The target is a DUF2917 domain-containing protein from Burkholderiales.

Target sequence: MPARRHQEHTMLIDVPRTRLLLQRGQISRLPEARATHLCSASGTLWITIDHDSRDIVLEPGQCFVVQTDEAVTVSALSGPAVLDLRPAAAGARQ

Starting antibody Fv, numbered sequentially along each chain: VH: QVQLVQSGAEVKKPGSSVKVSCKASGYTFTNYFSSWVRQAPGQGLEYLGIILPLFLLINYNEKFKGRVTITADKSTSTAYMELSSLRSEDTAVYYCARDNTGSYDDDEKDNVWGQGTMVTVSS VL: DVVMTQSPLSLPVTLGQPASISCRSSQSFDDEDAGRFFYWFQQRPGQSPRRLIYEASNLDSGVPDRFSGSGSGTDFTLKISRVEAEDVGVYYCMQFFNNQGTFGQGTKLEIK

Every structure and outcome here is computed rather than measured, with each effect judged by comparing predicted interfaces.

## Heavy 55, 56 and 109

What does heavy Phe55Tyr/Leu56Gly/Lys109Tyr do to the starting design? It is predicted to be advantageous, and this variant becomes the current lead.

Heavy Tyr55 keeps the phenylalanine's contacts with target Thr36 and Leu85 and adds a backbone-to-backbone hydrogen bond with target Glu32. Heavy Gly56 gives up most of the leucine's packing against target Pro31 and Glu32, but its flexibility may help that bond form. Heavy Tyr109 reaches target Pro16, where the lysine had no steady partner. Any of the three could contribute.

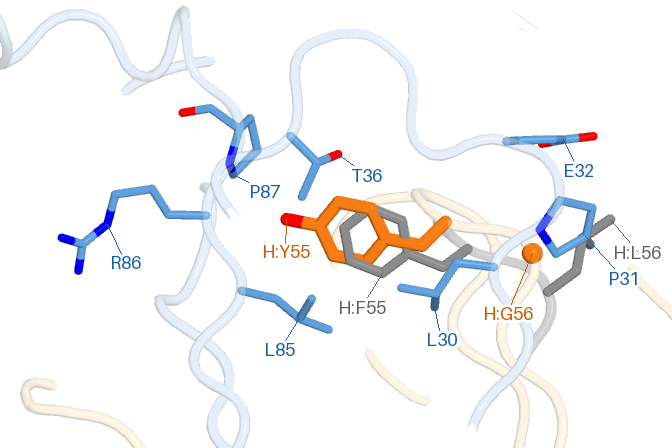
Heavy Phe55Tyr/Leu56Gly near target Pro31, Glu32, Thr36 and Leu85, with old side chains gray, new ones orange and target residues blue. Each close-up shows one of several predicted models, with close polar atoms joined by dashes; the description keeps to bonds found in a majority of the models.

## Heavy 33 and 55

How does heavy Phe33Thr/Tyr55Trp fare, removing one ring and enlarging another? The pair is predicted to be damaging and is dropped.

Heavy Trp55 keeps the tyrosine's contacts, adds target Thr18, Arg86 and Pro87, and hydrogen-bonds to target Thr36. Heavy Thr33, however, loses the phenylalanine's hold on target Thr18. That loss may outweigh the gains, or tryptophan may fit less well than its contacts suggest.

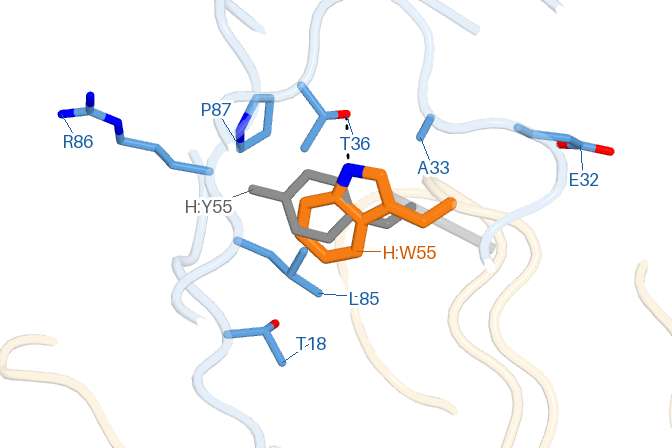
Heavy Tyr55Trp among target Thr18, Glu32, Thr36 and Leu85 to Pro87.

## Heavy 55 and 103

What if one loop loses a tyrosine and another gains one, in heavy Tyr55Asn/Ser103Tyr? This variant is predicted to be damaging, so the current lead stands.

Heavy Asn55 preserves the backbone bond to target Glu32 but trades target Thr36 and Leu85 for Leu30 and Ala33, probably because it is too short to span the site. Heavy Tyr103 settles against target Arg19, while heavy Tyr104 loses both that residue and target Val82.

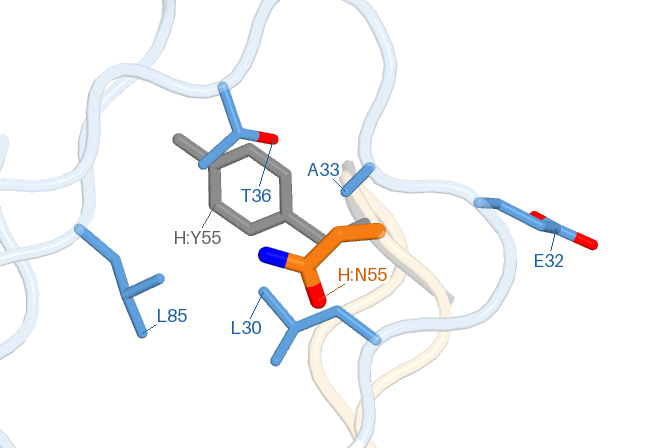
Heavy Tyr55Asn near target Leu30, Glu32, Thr36 and Leu85, with the old binder overlaid on the new pose.

## Heavy 32, 33 and 52

What follows from two acids and a larger ring, heavy Tyr32Asp/Phe33Trp/Leu52Asp? The combination is predicted to be severely damaging and is discarded.

In the current lead, heavy Tyr32 rests on target Pro16, while heavy Phe33 and, marginally, Leu52 meet target Thr18. The variant cannot be placed reliably, so its contacts are unknown. Burying charge or crowding this surface are both plausible causes.

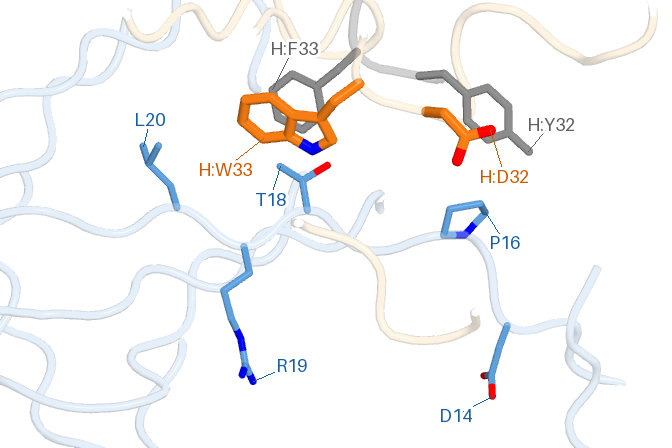
Heavy Tyr32Asp/Phe33Trp with target Asp14, Pro16, Thr18 and Leu20.

## Heavy 31 and light 32

Does it matter if an acid changes chains, through heavy Asn31Glu and light Glu32Asn? The exchange is predicted to be tolerated, with no real gain, and is not kept.

Heavy Glu31 touches target Pro16 where the asparagine touched Val15, and heavy Tyr32 and Tyr109 lose that proline. Light position 32 has no lasting contact in either form, which may explain why its charge can go.

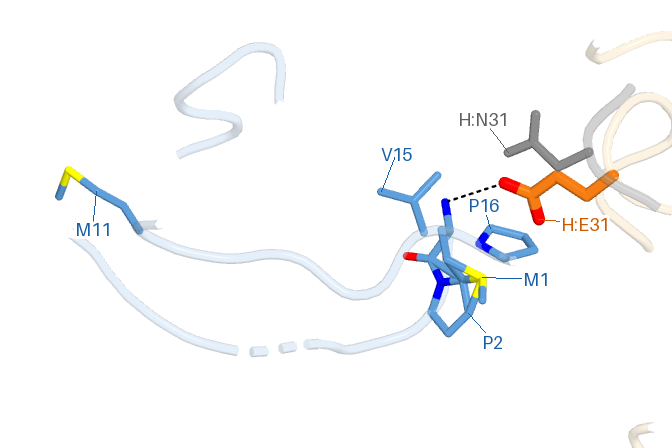
Heavy Asn31Glu beside target Val15 and Pro16.

## Heavy 55 and light 99

How does the interface respond to the less polar pair heavy Tyr55Phe and light Asn99Leu? These replacements are predicted to be damaging, and neither is retained.

Heavy Phe55 still lies against target Thr36 and Leu85, but the pose shifts. Target Glu32 loses both its backbone bond to heavy position 55 and its salt bridge to heavy Lys74, a likely cost. Light Leu99 only grazes the target, as the asparagine did.

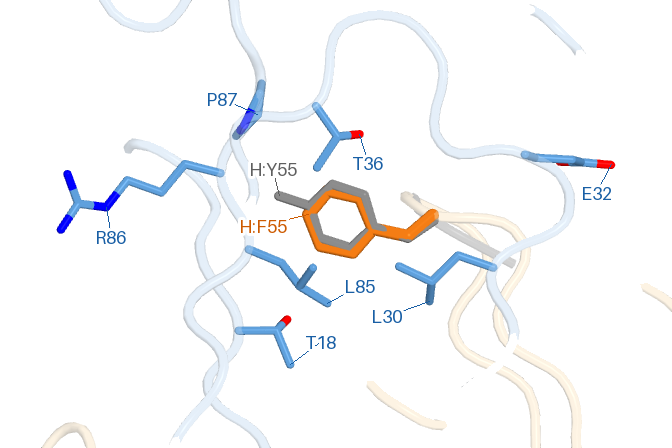
Heavy Tyr55Phe near target Glu32, Thr36, Leu85 and Arg86.

## Heavy 56 and 103

What happens when two small residues become glutamates, in heavy Gly56Glu/Ser103Glu? The result is predicted to be damaging, leaving the current lead in place.

Heavy Glu56 gains packing against target Pro31 and Glu32 but brings two negative charges together. The binder shifts and heavy Tyr55 loses its backbone bond, possibly through that repulsion. Heavy Glu103 merely brushes target Arg17 and Arg19, forming no salt bridge despite the opposite charges.

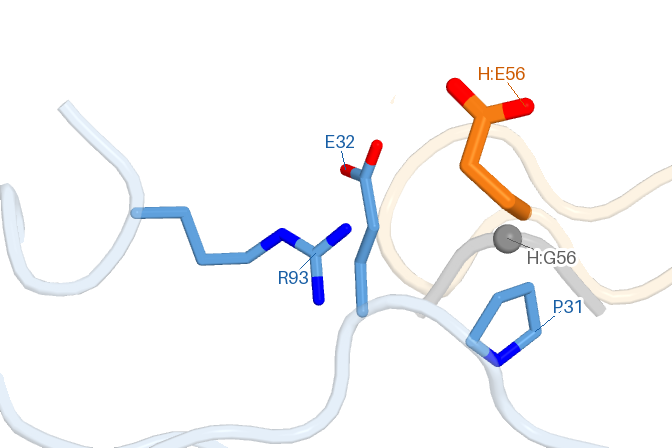
Heavy Gly56Glu beside target Pro31 and Glu32.

## Heavy 104 and light 33

What comes of trimming a ring and lengthening an acid, with heavy Tyr104Ser and light Asp33Glu? This variant is predicted to be advantageous and takes over as the current lead.

Heavy Ser104 gives up the tyrosine's contacts with target Arg19 and Val82, and light Phe37 picks up both. Light Glu33 skims target Ser42, where the aspartate skimmed Leu21 and Val82. Removing the tyrosine may let the light chain seat better, although neither replacement is tested alone.

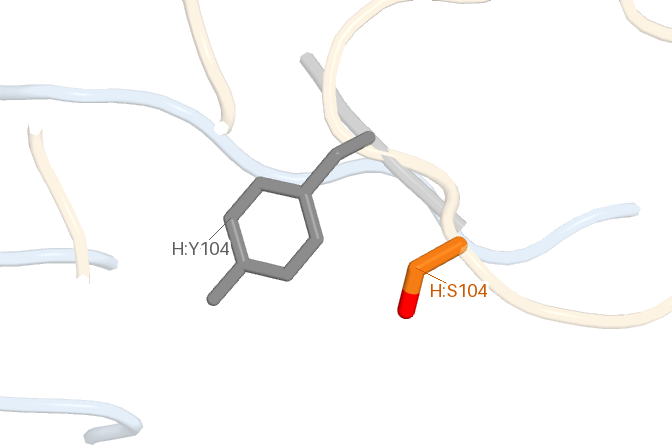
Heavy Tyr104Ser, with the old binder overlaid on the new pose and no target residue near enough to draw.

## Heavy 31 and light 97

How do two small, branched residues fare, in heavy Asn31Thr and light Phe97Val? Together they are predicted to be strongly advantageous, and both join the current lead.

Heavy Thr31 keeps target Val15 and adds Pro16, nonpolar neighbors that should suit its methyl group. Light Val97 keeps target Gln23 and adds Leu21. Nearby, light Gln27 gains a hydrogen bond to target Gln23, and light Phe37 reaches target Leu20. The smaller valine may allow a closer approach, but the credit belongs to the pair.

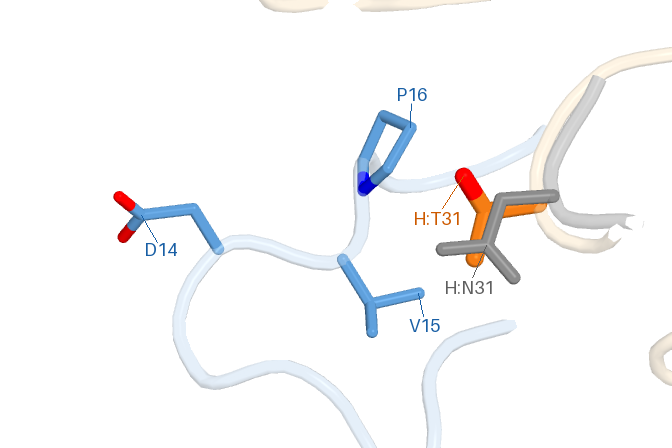
Heavy Asn31Thr next to target Asp14, Val15 and Pro16.

## Light 29, 33 and 37

What is the effect of redistributing rings through light Phe29Ser/Glu33Trp/Phe37Ile? It is predicted to be severely damaging, and the variant is set aside.

Light Phe29 covers target Leu21, Gln23 and Pro80, while light Phe37 covers target Arg19 to Leu21 and Val82. Their replacements hardly reach the surface. Light Trp33 retains target Val82 but loses the hydrogen bond to Ser42. Stripping both rings from this largely hydrophobic patch is the likeliest cause.

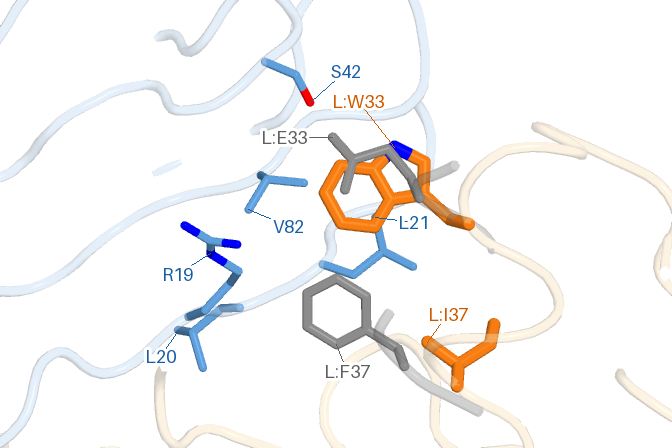
Light Glu33Trp/Phe37Ile with target Arg19 to Leu21, Ser42 and Val82.

## Heavy 28 and 32, light 29

Where do heavy Thr28Trp/Tyr32Val and light Phe29Val leave the design? They are predicted to be damaging and go no further.

Heavy Trp28 finds a new contact on target Ile13, but heavy Val32 loses target Pro16. Light Val29 keeps only a faint touch on target Leu21, and the pose moves. Valine is hydrophobic, yet it appears to lack the reach of the rings it replaces.

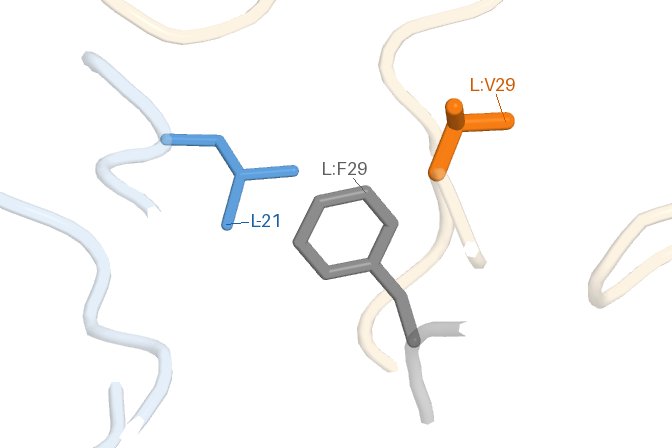
Light Phe29Val near target Leu21, with the old binder overlaid on the new pose.

## Heavy 32 and 56, light 97

What about three aliphatic replacements, heavy Tyr32Leu/Gly56Ala and light Val97Ile? The set is predicted to be tolerated, about level with the current lead, which stays.

Heavy Leu32 still meets target Pro16, suggesting that reach matters more there than aromaticity. Heavy Ala56 sits against target Pro31 and Glu32 more fully than glycine, without adding charge. Light Ile97 preserves the valine's contacts with target Leu21 and Gln23.

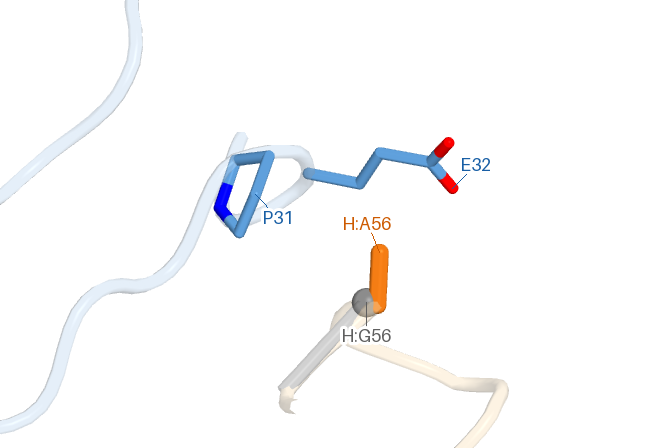
Heavy Gly56Ala beside target Pro31 and Glu32.

## Heavy 31 and light 99

What results when the reversion heavy Thr31Asn accompanies light Asn99Leu? This pairing is predicted to be damaging and is not adopted.

Heavy Asn31 holds target Val15 but lets go of Pro16. In the current lead, light Asn99 hydrogen-bonds to target Ser28 and the backbone of Ile27. Leucine packs against target Leu20 and Ser28, but its side chain cannot make those bonds. Either loss could account for the decline.

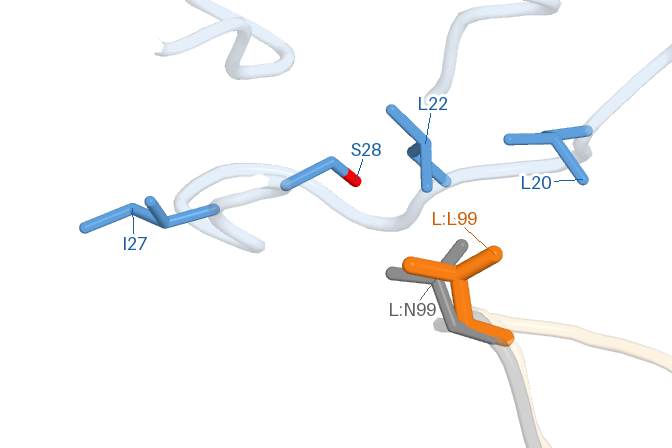
Light Asn99Leu among target Leu20, Leu22, Ile27 and Ser28.

## Heavy 105 and light 96

How much difference do heavy Asp105Glu and light Phe96Ser make? They are predicted to be severely damaging, so the current lead is unchanged.

Heavy Glu105 loses the aspartate's slight touch on target Arg17, and light position 96 only grazes the target before and after. These direct contacts do not explain so large an effect. Light Asn98 does lose its hydrogen bonds to target Gln23, so light Phe96 may support the loop's shape.

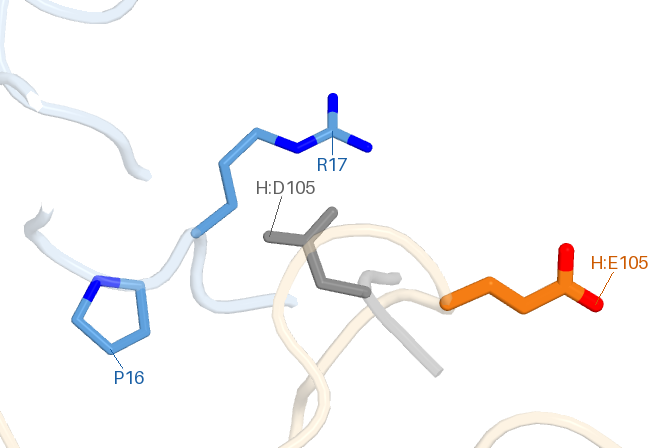
Heavy Asp105Glu near target Pro16 and Arg17.

## Light 28 and 33

What happens when two polar residues turn nonpolar, in light Ser28Leu/Glu33Val? The variant is predicted to be tolerated, with no clear change, and is not carried forward.

Light position 28 has no stable target contact either way. Light Val33 gives up the hydrogen bond to target Ser42, keeps Val82 and adds Leu21, so hydrophobic packing may compensate for the lost bond.

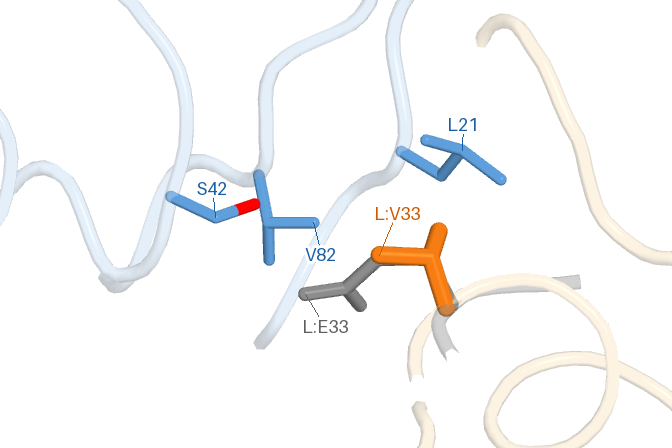
Light Glu33Val with target Leu21, Ser42 and Val82.

## Charges at heavy 55 and light 99

How does the design take heavy Tyr55Asp with light Asn99Arg? The two are predicted to be severely damaging and are rejected.

No reliable pose emerges, so any explanation rests on the old contacts. Aspartate lacks the ring that lay against target Thr36 and Leu85, and it could repel target Glu32. Arginine may be too long to reproduce the asparagine's bonds with target Ile27 and Ser28.

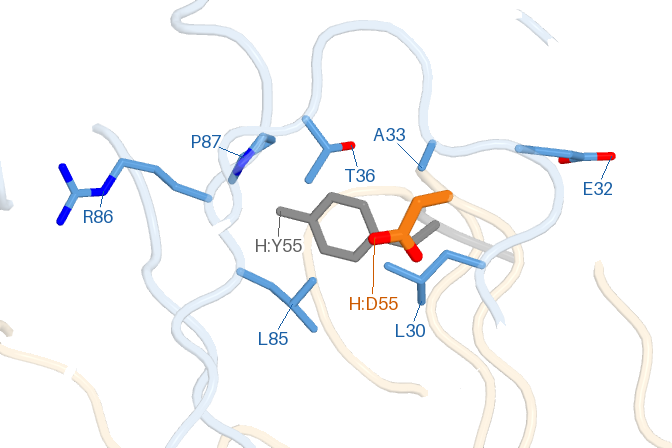
Heavy Tyr55Asp with target Glu32, Thr36 and Leu85.

## What the predictions favor

The best design carries heavy Asn31Thr/Phe55Tyr/Leu56Gly/Tyr104Ser/Lys109Tyr and light Asp33Glu/Phe97Val. It is predicted to be far better than the start, with a confidently modelled interface.

Its sequence: VH: QVQLVQSGAEVKKPGSSVKVSCKASGYTFTTYFSSWVRQAPGQGLEYLGIILPLYGLINYNEKFKGRVTITADKSTSTAYMELSSLRSEDTAVYYCARDNTGSSDDDEYDNVWGQGTMVTVSS VL: DVVMTQSPLSLPVTLGQPASISCRSSQSFDDEEAGRFFYWFQQRPGQSPRRLIYEASNLDSGVPDRFSGSGSGTDFTLKISRVEAEDVGVYYCMQFVNNQGTFGQGTKLEIK

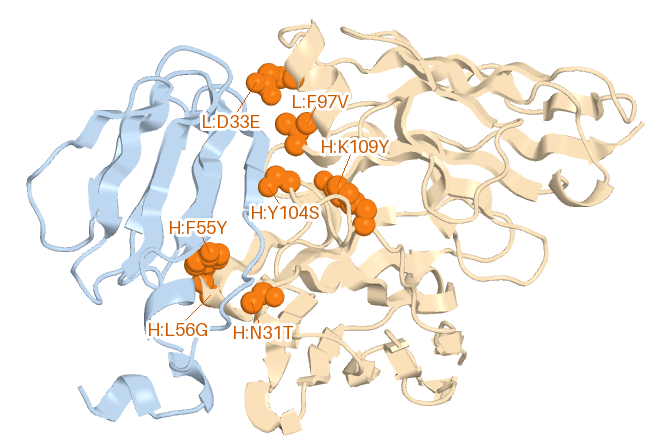
The whole final complex, with the target pale blue, the binder pale orange and side chains that differ from the start as orange spheres.

On the light chain, the predictions favor aromatic Phe29 and Phe37 around target Leu21, with a compact valine or isoleucine at position 97. Light Asn98 and Asn99 supply hydrogen bonds along target Leu21, Gln23, Ile27 and Ser28. Light position 33 accepts glutamate or valine, and light Phe96 seems worth keeping despite its scant contact.

On the heavy chain, they favor Tyr55 against target Thr36 and Leu85, followed by a small, neutral residue at 56. Target Glu32 is held by that tyrosine's backbone and by heavy Lys74. Heavy Thr31 and a tyrosine or leucine at 32 cover target Pro16, heavy Phe33 and Leu52 cover target Thr18, and a small residue at heavy 104 appears to leave room for light Phe37.

Because the replacements come in groups, each preference is an inference. Overall, the predictions argue against acids near target Glu32, shrinking the rings at light 29 and 37 or heavy 33, and exchanging light Asn99 for a nonpolar or long, charged side chain.